The target is a phosphopantetheine-binding protein from Armatimonas sp.

Target sequence: MIERTIQEIIVERLELPVSPEEIGVDAPLFWDASQGGLGLDSLSSLELLAGLSERFGLPMEDVETQDFRSIQTLADYLRRHGIED

Starting minibinder: QAERDRRERRRRERLERAIRFLSRPANARGDPPFRKIAPMAEELLRQGNFDAVEETIEELVIWWFFGPGKGSAISVDELFERYEKRFAQ

Backbone model:
């Protein structure tokens, strides 16, 4: 399942002290953790994009703001680009 | 001191990974800022100026999401001029 794979990449690449299933798929990526978000910044965003590109074999060159809101929107982006569960 | 050295090594490694991603041919968008900014970020990293590398990366990511055609007020030419001034200093 694409969402689970994204959760795994986030935990691995950002070295988060939680298990993948603890990350809400609707959690806003850029919001602070105190607001229910994942707290990504510019550097961690690039690390996530690099991990997704490597895992799914996509260049990720046309990712836009609306694609980068949450794990769910990233999964929708991947599905639009031909990635299947 | 050892803890400080570990933190600095991790910071350099994170910045190196980010620069490699931006420099990949498949991830180069063909826009002048990406093609010119990544080498400038590499030079800042060689100089040990991690703060400037991080600022450069942040502005590239902002341009990625908010550049021309994405609702940004900053044109590609404006963004490029900001980065060149930073290197000229």

Nothing was measured in a lab: both the structures and the effect of each mutation are computed predictions.

## Variant 1: F21->Y and E54->F

The predicted effect of F21->Y with E54->F on affinity was detrimental. In the starting design, F21 on binder helix 1 lay against the target's L46, L49 and A50, while E54 on helix 3 had no consistent partner. The variant could not be placed reliably on the target. A hydroxyl may be unwelcome on that nonpolar patch, but either mutation could have been responsible. The starting design remained the current lead.

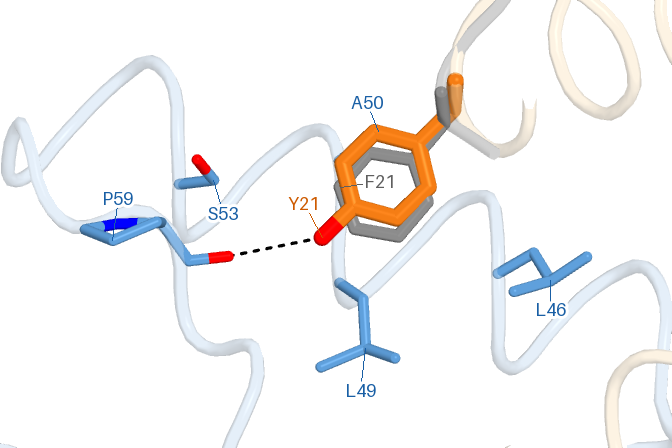
F21->Y with target L46, L49, A50, S53 and P59, showing the old side chain in gray, the new one in orange and target residues in blue. Here and below, any dashes link polar atoms that lie close in one sampled model; some don't hold up in repeat predictions, and the text doesn't count them.

## Variant 2: L15->F

With L15->F, the binder was predicted to hold the target about as firmly. Both side chains reached from helix 1 to the target's L43, so the larger ring found no additional partner, and binder F21 lost touch with target L46. Either hydrophobic residue seemed adequate here, and the mutation was not kept.

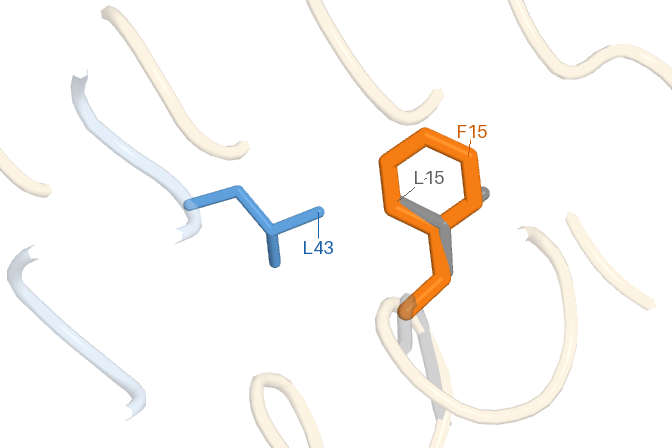
L15->F beside target L43.

## Variant 3: F21->Y and F65->V

After F21->Y and F65->V, the binder was expected to bind more loosely. F65 on helix 3 had rested against the target's V63, E64, T65 and F68, with a backbone hydrogen bond to T65. No trustworthy complex emerged for comparison. Valine is shorter and less comfortable in a helix, which may have mattered, but its effect could not be separated from the tyrosine's. Both were dropped.

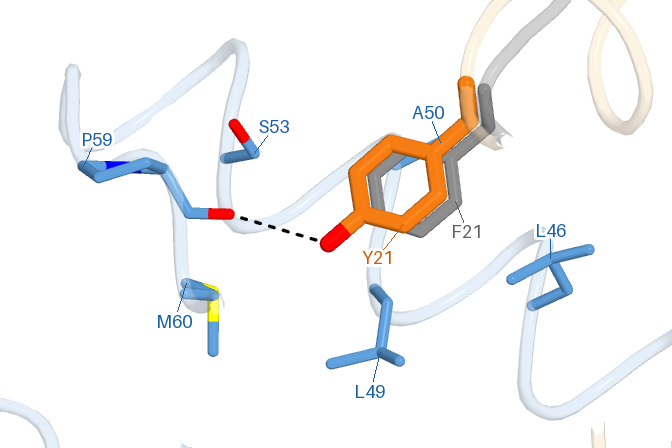
F21->Y among target L46, L49, A50, S53, P59 and M60.

## Variant 4: P25->V

Predicted binding strength for the P25->V variant was far higher than for the current lead. P25 on helix 1 had made no lasting contact, whereas valine leaned on the target's E61. Its neighbors adjusted too: binder R24 formed a salt bridge with E61, binder R29 hydrogen bonded to the E61 backbone, and binder F21 reached target M60. Binder W64 gave up its own contact with E61.

Proline lacks a backbone NH and constrains a helix, so replacing it plausibly let this whole stretch settle against the target's loop. This variant became the current lead.

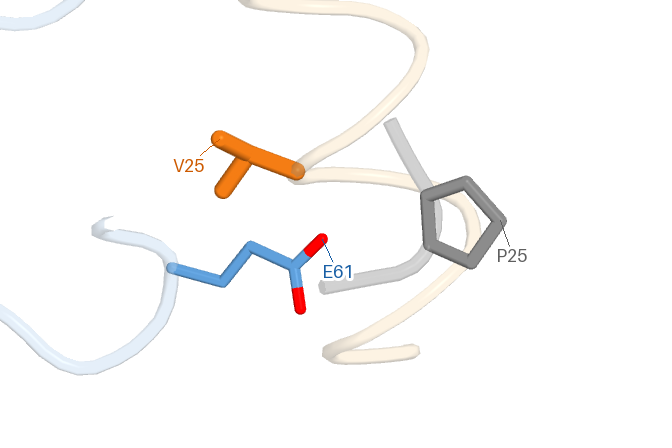
P25->V beside target E61, with the old binder laid onto the new pose.

## Variant 5: A18->V and G67->L

Essentially no effect on affinity was expected from A18->V with G67->L. On helix 1, A18 had touched only the target's L46, and valine added L43 and E47. Binder loop position 67 made no regular contact with either side chain. Meanwhile, binder F21 traded target L46 for S53, and binder R24 lost its packing and hydrogen bond with target P59. The gains and losses may have canceled, and neither mutation was carried forward.

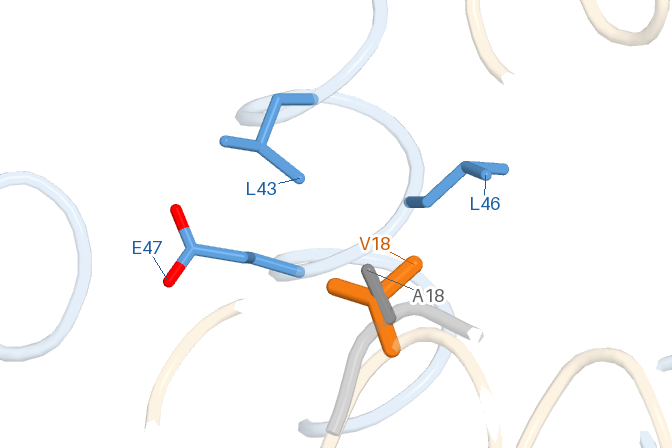
A18->V with target L43, L46 and E47.

## Variant 6: I57->W

With I57->W, the modelled binder held the target far less firmly. In the current lead, I57 on helix 3 fitted against the target's S42, L43 and L46. With tryptophan, the prediction found no convincing arrangement. The likeliest reading is that an indole was too bulky for a space already filled by isoleucine, and I57 stayed.

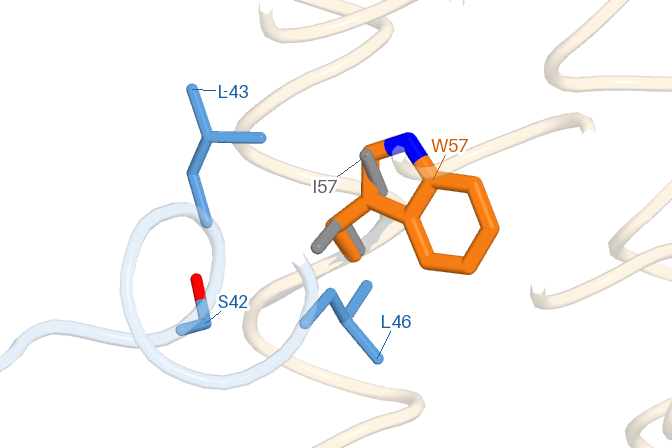
I57->W with target S42, L43 and L46.

## Variant 7: R29->H and V61->H

After R29->H and V61->H, the binder was predicted to bind much more loosely. R29, in a binder loop, had hydrogen bonded to the backbone of target E61 and formed a salt bridge with target E64. The binder's V61, on helix 3, had sat against target S42 and L46.

The new complex was too uncertain to read. Histidine is shorter than arginine and mostly uncharged, and it is larger and more polar than valine, so either swap could have done harm. Neither was kept.

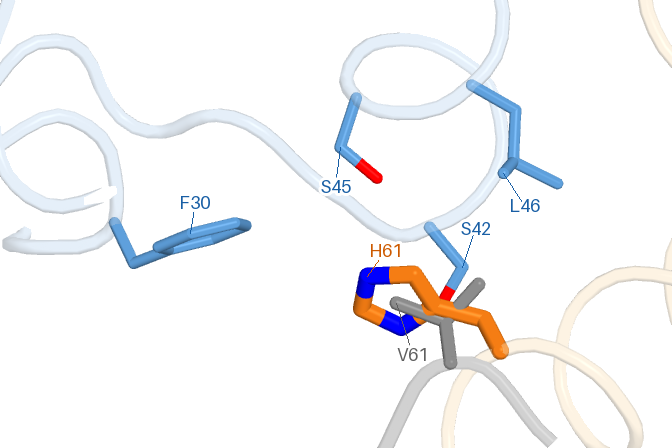
V61->H with target F30, S42, S45 and L46.

## Variant 8: F65->L and F66->E

Computed binding strength for the variant with F65->L and F66->E was higher than for the current lead. F65 had contacted the target's L49, V63, E64 and F68, while leucine settled against the aromatic pair F30 and F68. The backbone hydrogen bond to target T65 passed from binder position 65 to W64. Next door on helix 3, E66 touched target F30, as F66 had.

Some packing disappeared, as binder F21 and L22 left target L46 and binder I57 left target S42. The gain therefore may have come from how helix 3 was seated, although this variant alone could not say which mutation mattered. It became the current lead, with V25 retained.

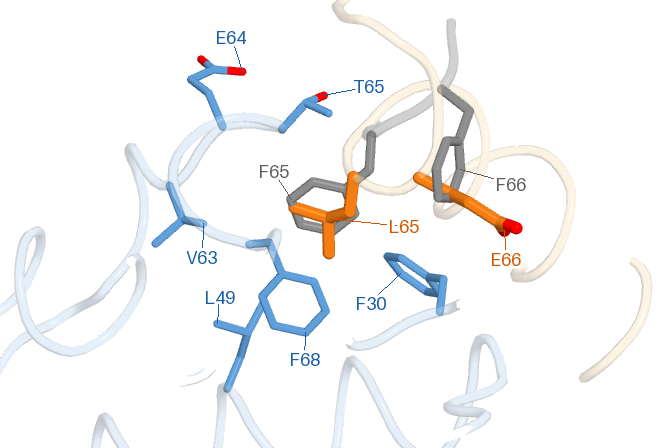
F65->L and F66->E with target F30, L49, V63, E64, T65 and F68.

## Variant 9: R29->K and L65->F

The predicted effect of R29->K with L65->F on affinity was strongly detrimental. Lysine only grazed target E61 and reproduced neither arginine's hydrogen bond there nor its salt bridge to target E64. F65 returned to target V63 and E64 and took the T65 hydrogen bond back from binder W64. Binder R24 also lost its salt bridge to E61, and binder E66 left target F30. With two sites disturbed, lysine's share was unclear. The current lead stood.

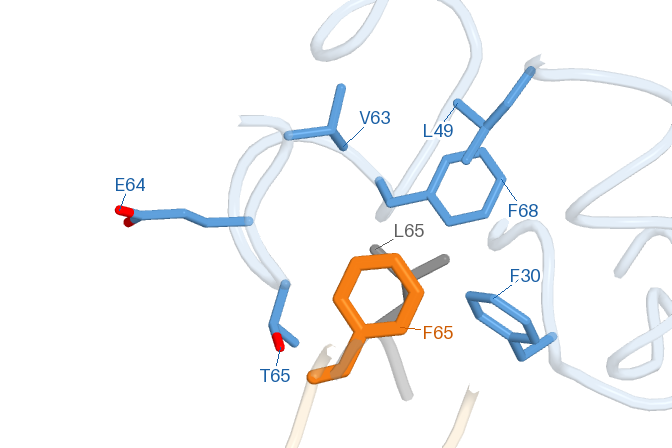
L65->F with target F30, L49, V63, E64, T65 and F68.

## Variant 10: L65->F

With L65->F alone, the binder was predicted to hold the target far less firmly. Phenylalanine kept target F68 but exchanged F30 for V63, E64 and T65. Again, binder W64 lost the T65 hydrogen bond to position 65, and binder E66 came away from F30. Restored packing on target L46 and S42 did not compensate.

This isolated leucine as important, at least alongside E66, and it was retained. The ring touched more of the target, yet the smaller side chain apparently allowed a better overall fit.

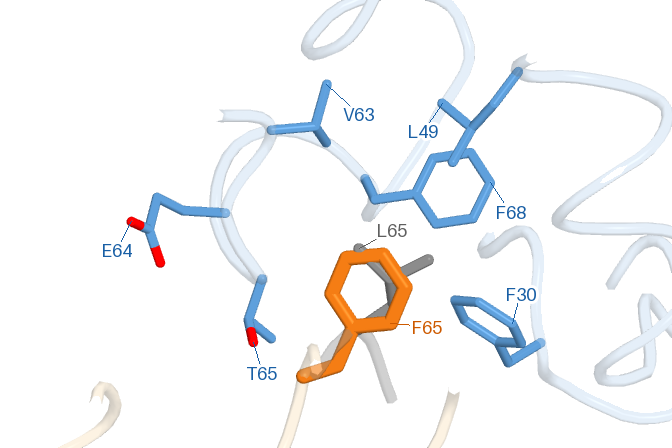
L65->F as a single mutation, with target F30, L49, V63, E64, T65 and F68.

## Variant 11: R29->L

After R29->L, the binder was expected to bind far more loosely. Leucine merely brushed target E61, and its side chain could supply neither the hydrogen bond to that backbone nor the salt bridge to target E64. Binder R24, W64 and E66 also lost contacts with target P59, T65 and F30, respectively, though binder L65 picked up the T65 bond. This single change suggested that arginine's long, charged side chain anchored the binder to the acidic loop. R29 stayed.

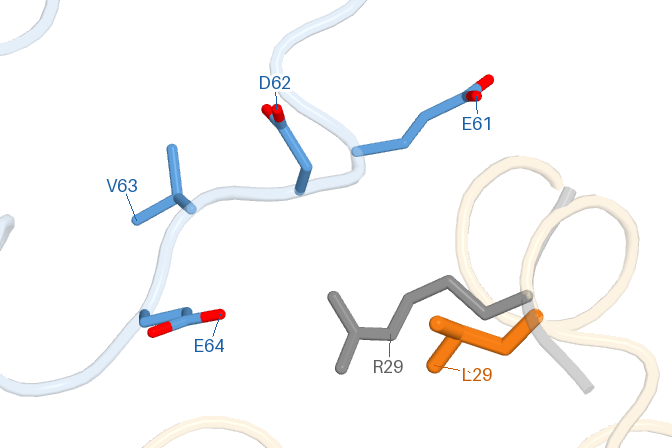
R29->L beside target E61, D62, V63 and E64.

## Variant 12: F21->Y and L65->F

Predicted binding strength for the variant with F21->Y and L65->F was far lower than for the current lead. Tyrosine kept target L49 and A50, added L46 and S53, and hydrogen bonded to the P59 backbone. Binder R24, perhaps displaced, lost its own hold on P59 and its salt bridge to target E61. F65 again moved from target F30 to V63 and E64. Since L65->F was very costly by itself, all that could be said of tyrosine was that it offered no rescue. The pair was discarded.

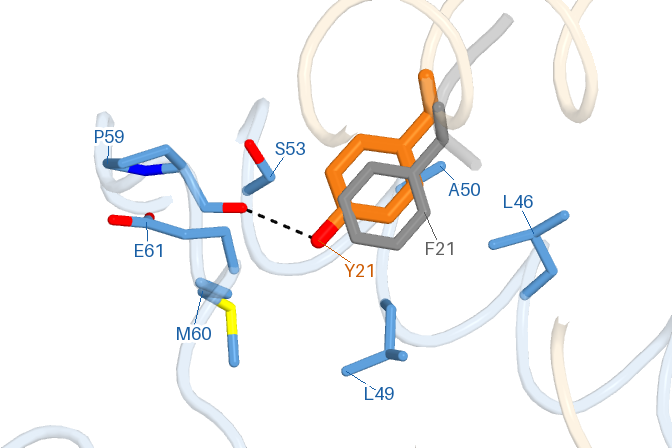
F21->Y with target L46, L49, A50, S53, P59, M60 and E61.

## Variant 13: W64->K

The computed effect of W64->K on affinity was severely detrimental. W64 on helix 3 had covered target L49, donated a hydrogen bond to the backbone of target V63, and bonded through its own backbone to target T65. The lysine variant had no dependable placement. A flexible, charged chain probably could not replace a rigid ring that provides both a nonpolar face and a well-aimed NH, and W64 was kept.

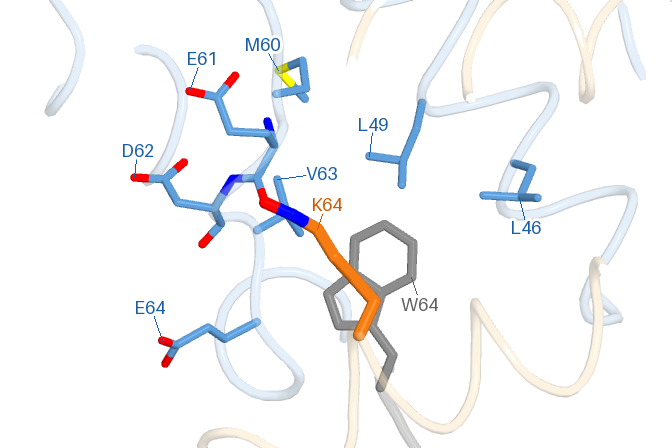
W64->K with target L46, L49 and M60 through E64.

## Variant 14: E58->S

With E58->S, the modelled binder held the target about as firmly. Glutamate and serine on helix 3 both only skimmed target S42. Elsewhere, binder R10 gained a salt bridge with target E15, while binder R14 lost its packing against target E47. The glutamate appeared to contribute little, and the current lead was unchanged.

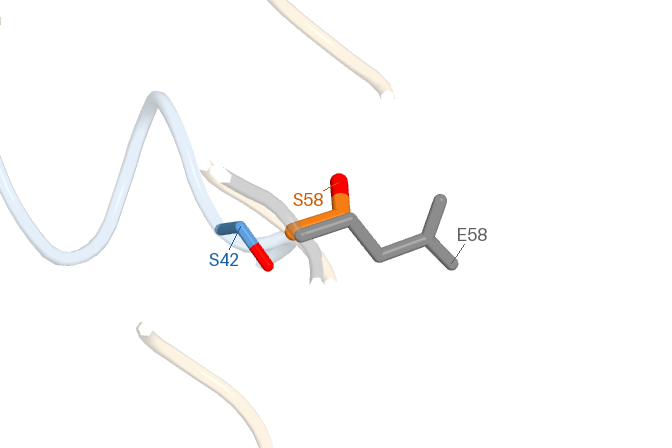
E58->S beside target S42.

## Variant 15: A18->V and W64->K

After A18->V and W64->K, much looser binding was predicted. A18 had touched target L46, and W64 had engaged target L49, V63 and T65, but the new interface could not be modelled with confidence. A18->V had been tolerated in variant 5, on an earlier lead, whereas W64->K was damaging alone. Losing tryptophan was thus the probable cause, and neither mutation was adopted.

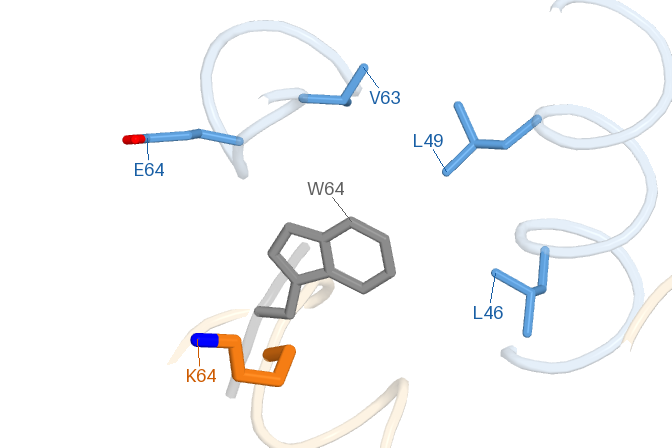
W64->K with target L46, L49, V63 and E64.

## Variant 16: E54->F and L65->F

Expected binding strength for the variant with E54->F and L65->F was far below that of the current lead. E54 had scarcely reached target L43. Phenylalanine made fuller contact, but binder I57 lost that same partner. F65 once more left target F30 and took the T65 hydrogen bond from binder W64. L65->F was probably enough to explain the drop, and the pair was not kept.

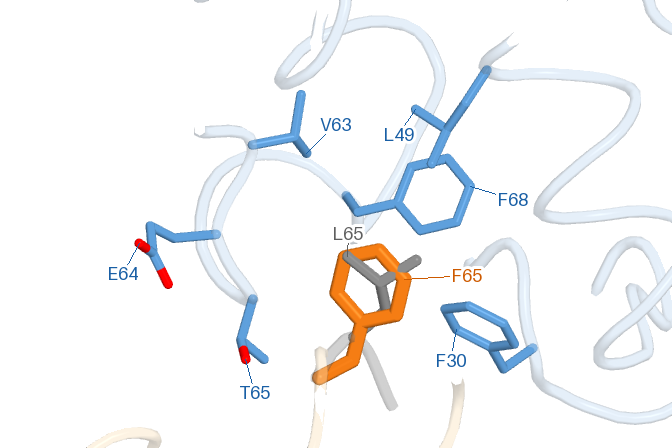
L65->F among target F30, L49, V63, E64, T65 and F68.

## What this target wants from a binder

The best design was variant 8, which carried P25->V, F65->L and F66->E. It was predicted to bind far better than the start, and its interface was modelled with confidence.

Final sequence: QAERDRRERRRRERLERAIRFLSRVANARGDPPFRKIAPMAEELLRQGNFDAVEETIEELVIWWLEGPGKGSAISVDELFERYEKRFAQ

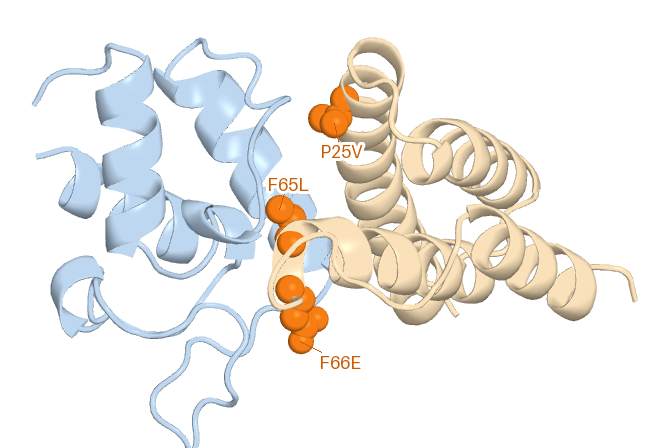
The final complex, with the target in pale blue, the binder in pale orange and the side chains from P25->V, F65->L and F66->E as orange spheres.

The predictions favored nonpolar cover for the target's L43, L46, L49 and A50, supplied by binder L15, A18, F21, I57, V61 and W64. Tryptophan suited position 64, where it also hydrogen bonded to the target's backbone. Beside it, leucine at 65 was preferred against target F30 and F68. E66 came along with that leucine but was never shown to help alone.

Along the target's acidic loop, the predictions favored valine over proline at binder position 25 and arginine at 29, which reached both the backbone of target E61 and the charge of E64. Binder R24 added polar contacts there, though it was never mutated.

Binder positions 15, 18, 58 and 67 tolerated the changes tried, without a predicted gain. The clearest things to avoid were tryptophan at 57, lysine at 64, leucine at 29 and a return to phenylalanine at 65. Tyrosine at 21, histidine or lysine at 29, phenylalanine at 54, histidine at 61 and valine at 65 appeared only in unfavorable pairs, so their individual effects remained unresolved.